# A nanobody against an actinomycete carrier domain-containing protein

The surface that this nanobody covered was mostly helical and lay near the C-terminus of its target, a carrier domain-containing protein from Actinomycetes. It ran from a cluster of charged side chains, across a patch of alanines beside a loop valine, to an arginine and a glutamine near the end of the chain.

The target sequence: MADDRQPWQLKIDKEAPSMTEPATAVPVPEPDDVLTGLRDALTDVLDADDLAKIDVGAVDARTPLLSLPVDSLALMELMTRIEDRFRVYIPEDRAYAFTTVGEVVDYVRDKAAAKAARKQG

The starting nanobody: EVKLVESGGGLVQPGGSLRLSCAASGFTISGILMGWYRQTPGKQRDLVADITRGDDISYGDSVKGRFTISRDNTKNTVYLQMNSLKPEDTAVYYCAAVRYDHGITIYWGQGTQVTVSS

Co-folded model of the target and the binder:
């Protein structure tokens, strides 16, 4: 497959995207920061009886969401708190599609990265 | 070693269609946020479409409903199907790979020209 671009197109049109410093907008949160946010949200959303059923500190990326004492209403409130904390949007049908805590973490980080990428350039 | 090569650009009449391809080498796209951006002279680079590693897709407002981003992990390639093209879609189209393990790094292809003109 031949590259038929002229040399001047490669140099002149090359606003060469460069390796850049992290974006000046909201940085992409680290996995542990999102996980902390999720643990904080669980503590806020669950009542004392449900909190007593789990070790919130042991919740990690491999934890199945179905293993948590979170019904549909609690799930939506949990996702709302994640949205607010990390400035991401989680559609309702997407919220029901998550199976593990790690999928939520990945989603938040991907959306933050997409937002940051739009601002660079 | 990281390389993105766009193809499929060209001259097309209004209402026509084009399919852009972005072949990646030096990394696998399955774990990477991938996107298409476009730029016209004197303007900022605009988001056209992106797709997360979980296949969550976003489009720019002006192309929603007309353009479709997709990925083929077996070919390590991202596509942009562009339908119902308008003169306003004329731009250089860039493929982007976004890594964020240690801050944000964006790898850009060299771009492919799309020209929509009667």
């Amino acid at each position: 497959m031949a590259d038929d671009r002229q040399p001047w197109q490669l140099k002149i049109d090359k606003e060469a995207p460069s390796m850049t410093e992290p974006a000046t907008a909201v940085p992409v949160p680290e996995p542990d920061d999102v996980l902390t946010g999720l643990r904080d949200a669980l503590t806020d959303v669950l009542d004392a009886d449900d909190l007593a059923k789990i070790d919130v500190g042991a919740v990690d990326a491999r934890t199945p969401l179905l293993s948590l004492p979170v019904d549909s209403l609690a799930l939506m409130e949990l996702m709302t708190r994640i949205e607010d904390r990390f400035r991401v949007y989680i559609p309702e049908d997407r919220a029901y599609a998550f199976t593990t805590v790690g999928e939520v973490v990945d989603y938040v980080r991907d959306k933050a990265a997409a937002k940051a990428a739009r601002k660079q350039g | 070693e990281v390389k993105l090569v766009e193809s499929g650009g060209g001259l097309v009449q209004p209402g026509g269609s084009l399919r852009l391809s972005c072949a990646a080498s030096g990394f696998t796209i399955s774990g990477i946020l991938m996107g298409w951006y476009r730029q016209t002279p004197g303007k900022q680079r605009d988001l056209v479409a992106d797709i997360t590693r979980g296949d969550d897709i976003s489009y720019g407002d002006s192309v929603k409903g007309r353009f479709t981003i997709s990925r083929d992990n077996t070919k390590n390639t991202v596509y942009l199907q562009m339908n119902s093209l308008k003169p306003e879609d004329t731009a250089v189209y860039y493929c982007a790979a976004v890594r964020y393990d240690h801050g944000i790094t964006i790898y850009w292809g060299q771009g492919t020209q799309v020209t929509v003109s009667s």

Every structure and binding outcome here was computed, and nothing was measured. Residues are numbered sequentially along each chain, without an antibody numbering scheme. Each variant was built on the best design so far and compared with it, and its mutations were kept only where stated.

1. R53F replaced the binder's Arg53, in CDR2, which formed salt bridges with target Asp106 and Asp110 while lying near the like charge of Arg109. With R53F, the binder was predicted to rank far below the starting design. No reliable binding pose emerged. A rigid, nonpolar ring probably fitted poorly among these charged side chains.

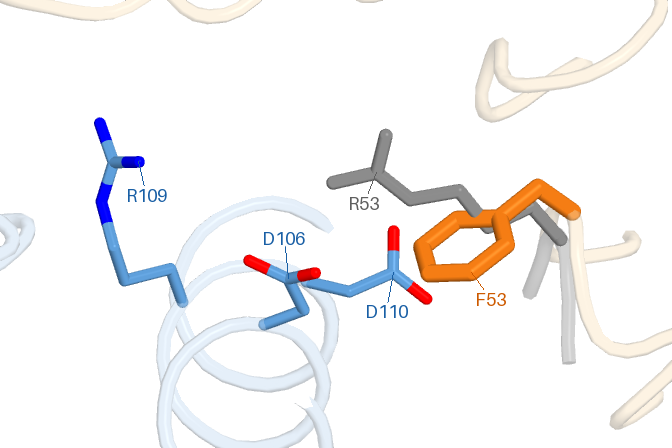
R53F beside target Asp106, Arg109 and Asp110, with the old side chain in gray, the new one in orange and target residues in blue. Here and below, any dashes link polar atoms that lie close in one sampled model; a bond that most other predictions lack is treated as absent in the text.

2. I32T+Y100L+I104F changed CDR1 and CDR3 together. Binder Ile32 had no steady target contact; Tyr100 touched target Val28 and Ala113 and hydrogen-bonded with Arg109 and Asp110; and Ile104 lay against target Val28 and Ala116. With these mutations in place, the binder was expected to bind better, and all three were kept. Leu100 touched target Arg109 and Ala113, while Phe104 added Ala113 to its position's contacts. Better coverage of the nonpolar patch may have helped, but this variant alone could not apportion the credit.

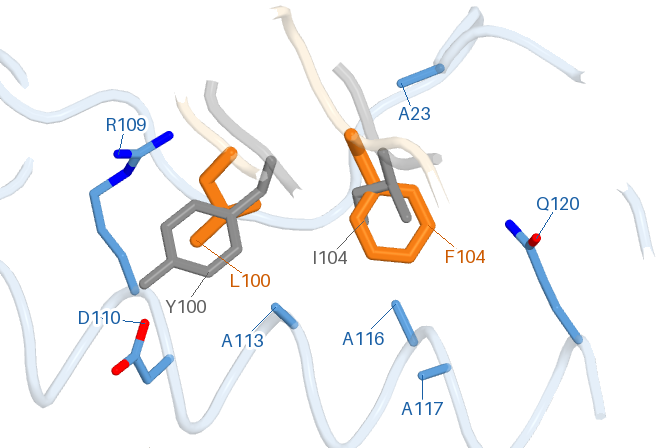
Y100L and I104F near target Arg109, Asp110, Ala113 and Ala116.

3. F104H altered the CDR3 ring that rested on target Val28, Ala113 and Ala116. Its computed effect on binding was strongly unfavorable. The binder could not be placed with confidence. Histidine is smaller and more polar than phenylalanine, and probably suited a surface of methyl groups poorly.

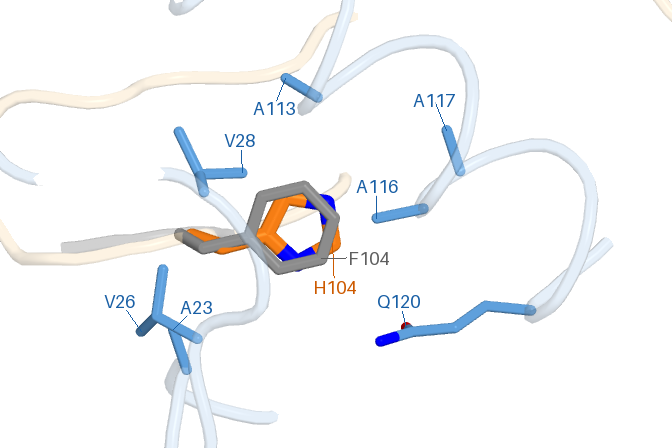
F104H laid onto the earlier pose, near target Val28, Ala113 and Ala116.

4. D101E lengthened a CDR3 side chain that made no consistent contact with the target. With D101E, the binder ranked above the best design so far in predicted binding, and the mutation was carried forward. Glu101 made no steady contact either, although binder Phe104 now reached target Ala117. The loop may have settled differently, but the contacts gave no direct explanation.

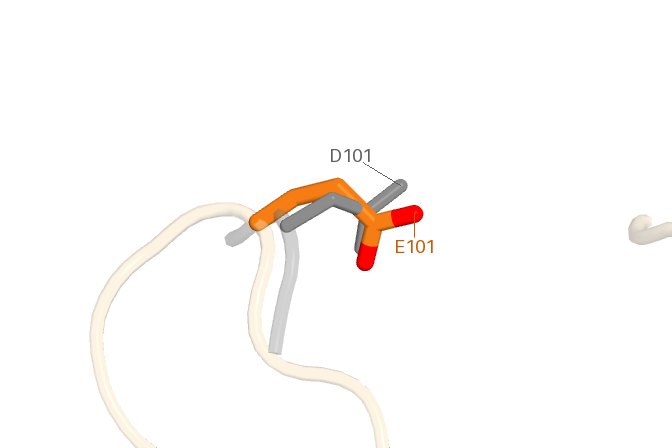
D101E, with no target residue close enough to be drawn.

5. D50E lengthened the CDR2 aspartate that formed a salt bridge with target Arg118. With it in place, the modelled binding was much worse. The pose shifted, Glu50 paired with target Lys111 instead, and binder Tyr37 lost its contact with target Ala117. Since the charge was unchanged, the reach of the side chain probably mattered.

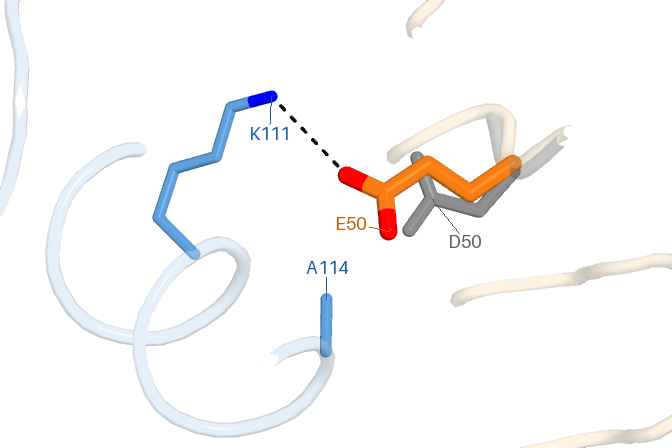
D50E near target Lys111 and Ala114, with the old binder laid onto the new pose.

6. L33R replaced the CDR1 leucine that sat against target Ala113 and Ala114. The prediction for binding was strongly unfavorable. No dependable pose was found, perhaps because two alanines offered a long, charged side chain neither room nor a countercharge.

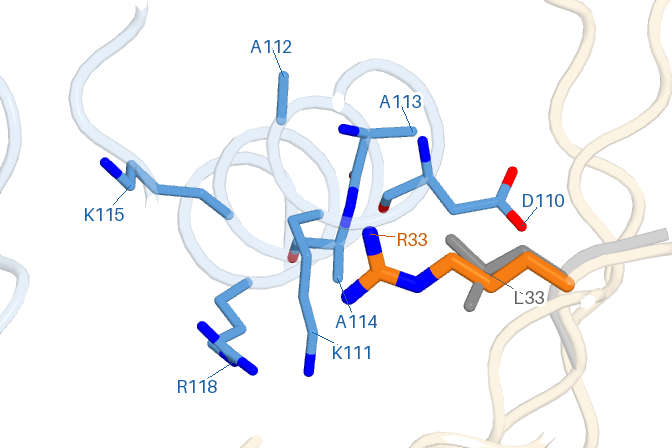
L33R laid onto the earlier pose, near target Asp110, Ala113, Ala114 and Arg118.

7. I106L moved the branch point of a CDR3 side chain touching target Ala117 and Gln120. The variant was predicted to rank alongside the best design so far, and was not kept. Leu106 touched the same two residues, suggesting that either shape served at this size and hydrophobicity.

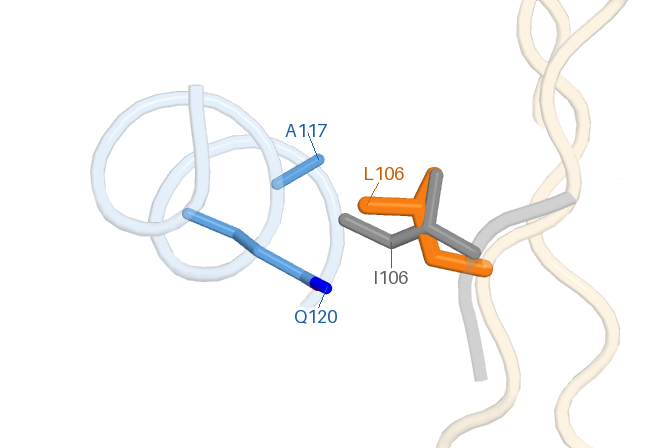
I106L beside target Ala117 and Gln120, with the old binder laid onto the new pose.

8. R53S shortened the CDR2 arginine, which by then had a backbone hydrogen bond to target Asp110 as well as its salt bridges. With serine in place, the binder was expected to bind about the same, and Arg53 stayed. In a shifted pose, Ser53 retained the backbone bond and also hydrogen-bonded to Asp110 through its side chain. That bond, with relief from repulsion by target Arg109, may have offset the lost salt bridges.

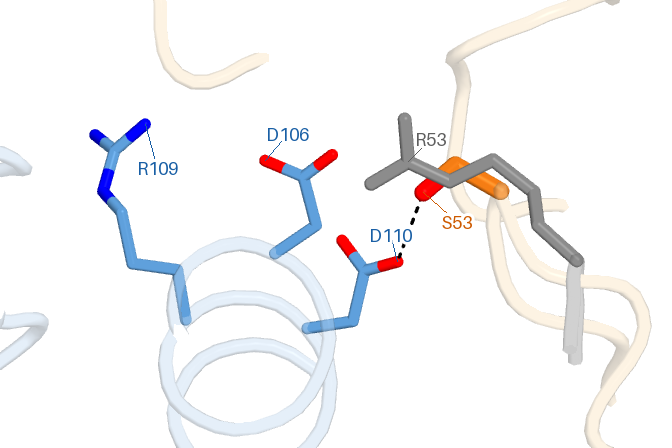
R53S beside target Asp106, Arg109 and Asp110.

9. R53K+G54E+I106L changed the binder's partner for target Asp106 and Asp110, a CDR2 glycine that grazed target Arg94, and the isoleucine against target Ala117 and Gln120. The computed effect was strongly unfavorable, with no trustworthy pose. Because I106L alone had been neutral, suspicion fell on the CDR2 pair. Glutamate may have been repelled by the target's aspartates, or lysine may have lacked the geometry to pair with them.

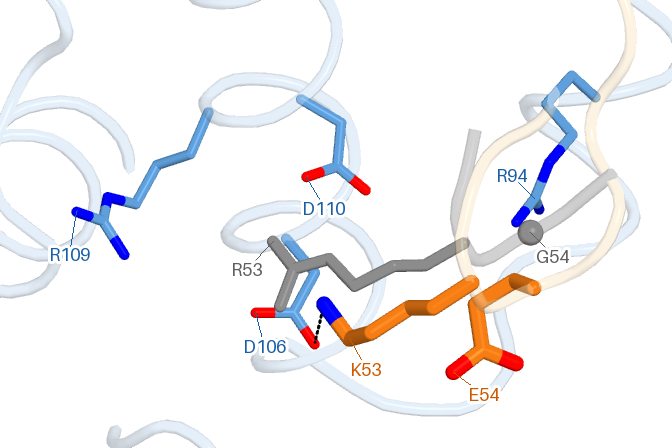
R53K and G54E near target Arg94, Asp106, Arg109 and Asp110.

10. R53S+D56V+L100Y altered both CDR2 and CDR3. Binder Arg53 paired with the target's aspartates; Asp56 touched target Tyr107 and formed a salt bridge with Arg94; and Leu100 met target Val28, Arg109 and Ala113. The variant ranked far below the best design so far in predicted binding. Its pose was uncertain. Removing the salt bridges at both CDR2 positions may have been costly, but the share due to D56V was not isolated.

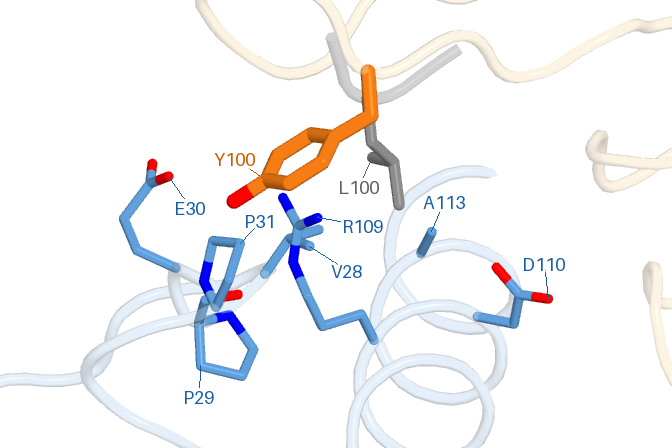
L100Y laid onto the earlier pose, near target Val28, Arg109, Asp110 and Ala113.

11. L100Y, on its own, restored the starting tyrosine where the binder's leucine touched target Val28, Arg109 and Ala113. With it in place, the binder was predicted to bind worse. The pose moved, and Tyr100 hydrogen-bonded to target Asp110 and touched Ala113, but lost Val28 and Arg109. The hydrogen bond apparently did not repay the lost packing, which suggested that Y100L had contributed to the second variant's gain.

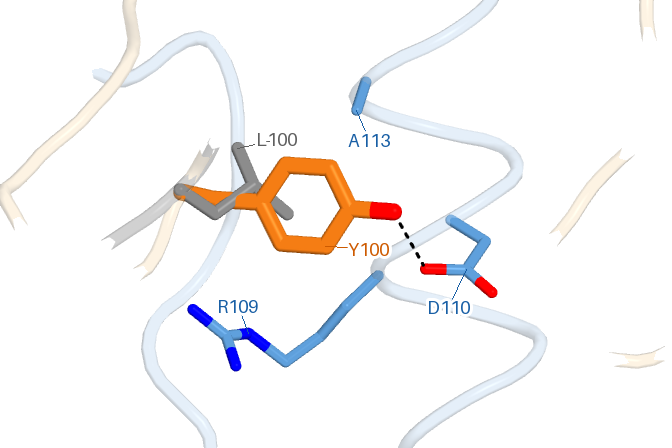
L100Y near target Arg109, Asp110 and Ala113, with the old binder laid onto the new pose.

12. I106T put a smaller, polar residue where the CDR3 isoleucine met target Ala117 and Gln120. Its modelled effect on binding was strongly unfavorable. Thr106 only brushed target Glu21, Ala117 and Gln120, and in the altered pose binder Leu100 traded target Val28 for Asp110. This position probably needed the nonpolar bulk that isoleucine and leucine share.

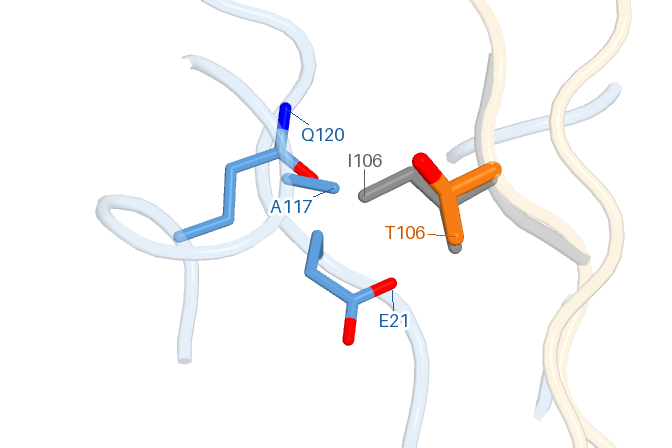
I106T near target Glu21, Ala117 and Gln120, with the old binder laid onto the new pose.

13. R53Y replaced the binder arginine that bridged to target Asp106 and Asp110. With R53Y, the binder was predicted to rank far below the best design so far. It had no convincing pose. Tyrosine fared like phenylalanine despite having a hydroxyl like serine, so the bulky ring was the likely problem.

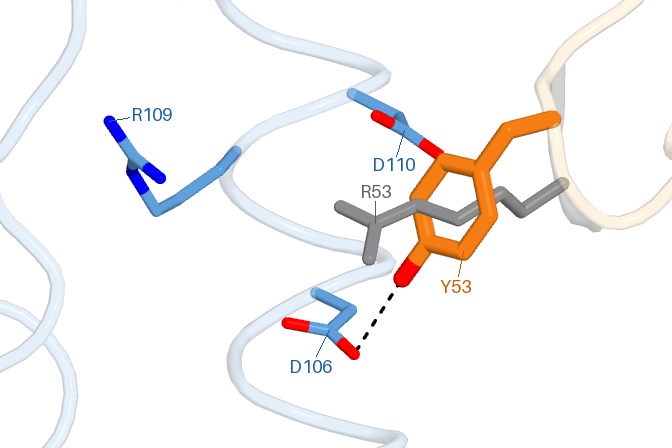
R53Y beside target Asp106, Arg109 and Asp110.

14. L100N exchanged the CDR3 leucine against target Val28, Arg109 and Ala113 for an amide of similar size. With asparagine in place, the expected binding was much worse. The complex could not be modelled confidently. Burying a polar amide against valine, alanine and the hydrocarbon stem of an arginine was probably costly.

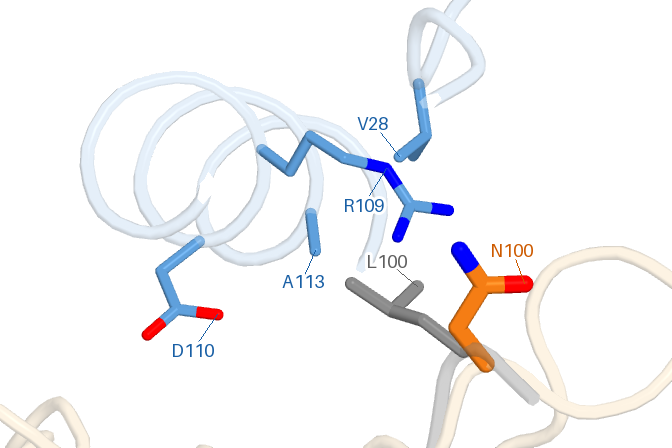
L100N laid onto the earlier pose, near target Val28, Arg109, Asp110 and Ala113.

15. F104Y added a hydroxyl to the binder ring covering target Val28, Ala113, Ala116 and Ala117. The prediction for binding was unfavorable. The pose shifted, and Tyr104 gained target Val26 and a hydrogen bond to Gln120 but left Ala113 and Ala117. Satisfying the hydroxyl may have drawn the ring partly off the alanine patch.

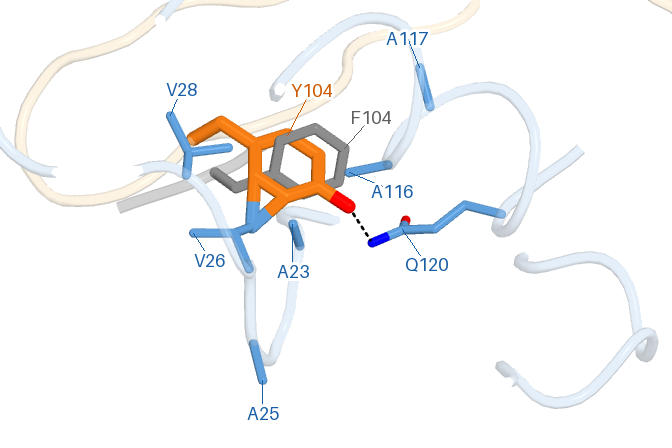
F104Y near target Val26, Val28, Ala116 and Gln120, with the old binder laid onto the new pose.

16. T52Y enlarged the CDR2 threonine that rested against target Asp110. The variant ranked far below the best design so far in computed binding. No reliable pose was obtained, and the likeliest reading was that a ring could not fit so close to the helix.

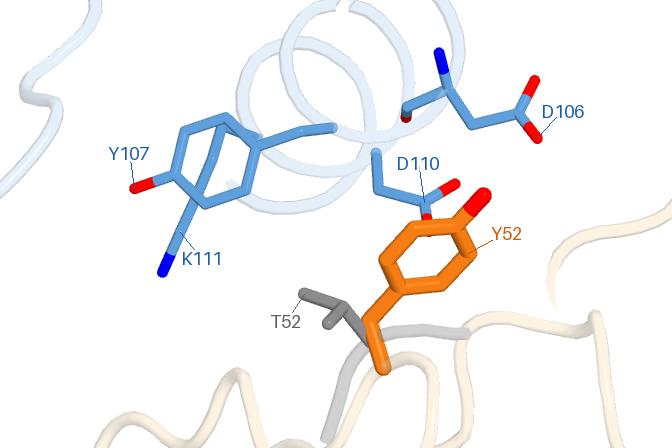
T52Y laid onto the earlier pose, near target Asp106, Tyr107, Asp110 and Lys111.

17. I29V trimmed a methyl group from a CDR1 residue with no steady target contact. With valine in place, the binder was predicted to bind better, and the mutation was kept. Val29 had no steady contact either, so the contacts did not explain the gain.

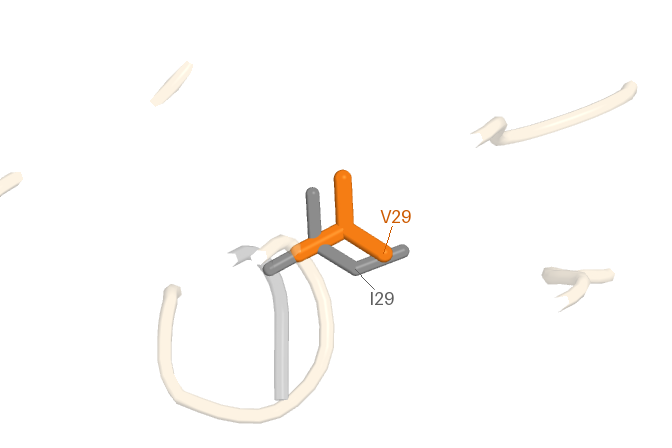
I29V, with no target residue close enough to be drawn.

18. D50Y+G54W+L100D replaced the binder's salt-bridge partner for target Arg118, the glycine that skimmed target Arg94, and the leucine on target Val28, Arg109 and Ala113. The computed effect was strongly unfavorable, and the binder had no well-defined placement. A lost salt bridge, crowding in CDR2 and a charge on the nonpolar patch were all plausible causes that could not be separated.

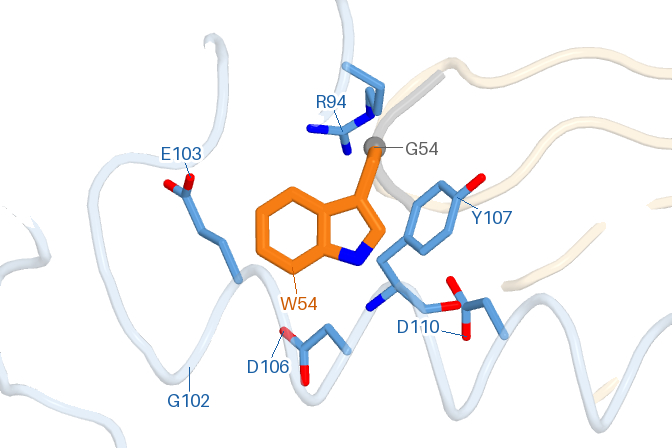
G54W laid onto the earlier pose, near target Arg94, Glu103, Asp106 and Tyr107.

19. R53N put a short amide in place of the binder arginine paired with target Asp106 and Asp110. With R53N, the binder was predicted to rank far below the best design so far. In the shifted pose, Asn53 made only glancing contact with Asp110, and binder Asp56 no longer rested against target Arg94. Asparagine apparently gave up the salt bridges without finding the hydrogen bonds that serine had made.

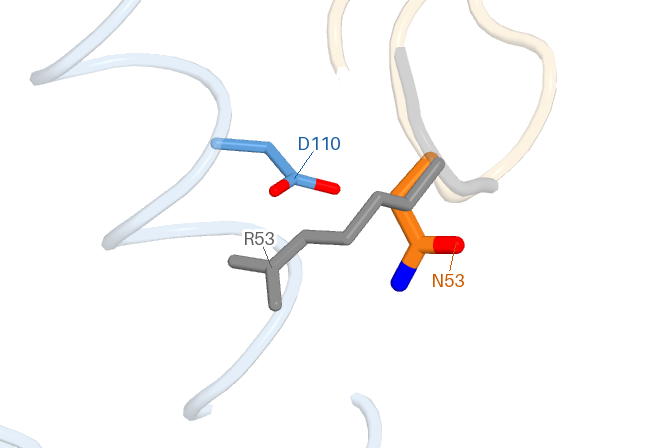
R53N beside target Asp110, with the old binder laid onto the new pose.

The best design overall was variant 17, carrying I29V+I32T+Y100L+D101E+I104F. It ranked far above the starting design in predicted binding, and its interface was modelled with moderate confidence.

Its sequence: EVKLVESGGGLVQPGGSLRLSCAASGFTVSGTLMGWYRQTPGKQRDLVADITRGDDISYGDSVKGRFTISRDNTKNTVYLQMNSLKPEDTAVYYCAAVRLEHGFTIYWGQGTQVTVSS

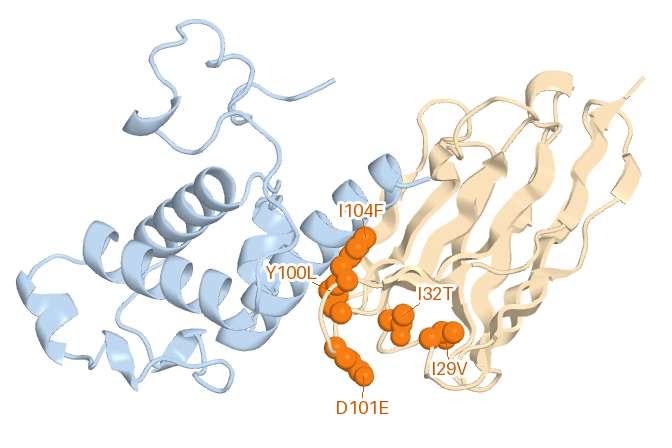
The final complex, with the target in pale blue, the binder in pale orange and the side chains that differ from the start as orange spheres.

So what did this target want from a binder? Over its alanine patch and Val28, the predictions favored nonpolar binder side chains: leucine at 33 and 100, phenylalanine at 104, and isoleucine or leucine at 106. Away from direct contact, they also preferred binder Val29 and Glu101, for unclear reasons.

Against the target's charged residues, they favored a closely fitted CDR2: a short acid at 50 for target Arg118, a compact threonine at 52, and arginine or serine at 53 to engage target Asp110. Binder Asp56 paired with target Arg94, though it was never changed alone. The changes to avoid, by these predictions, were rings at binder positions 52 and 53, asparagine at 53, a longer acid at 50, and polar or charged groups over the nonpolar patch, even when they gained a hydrogen bond.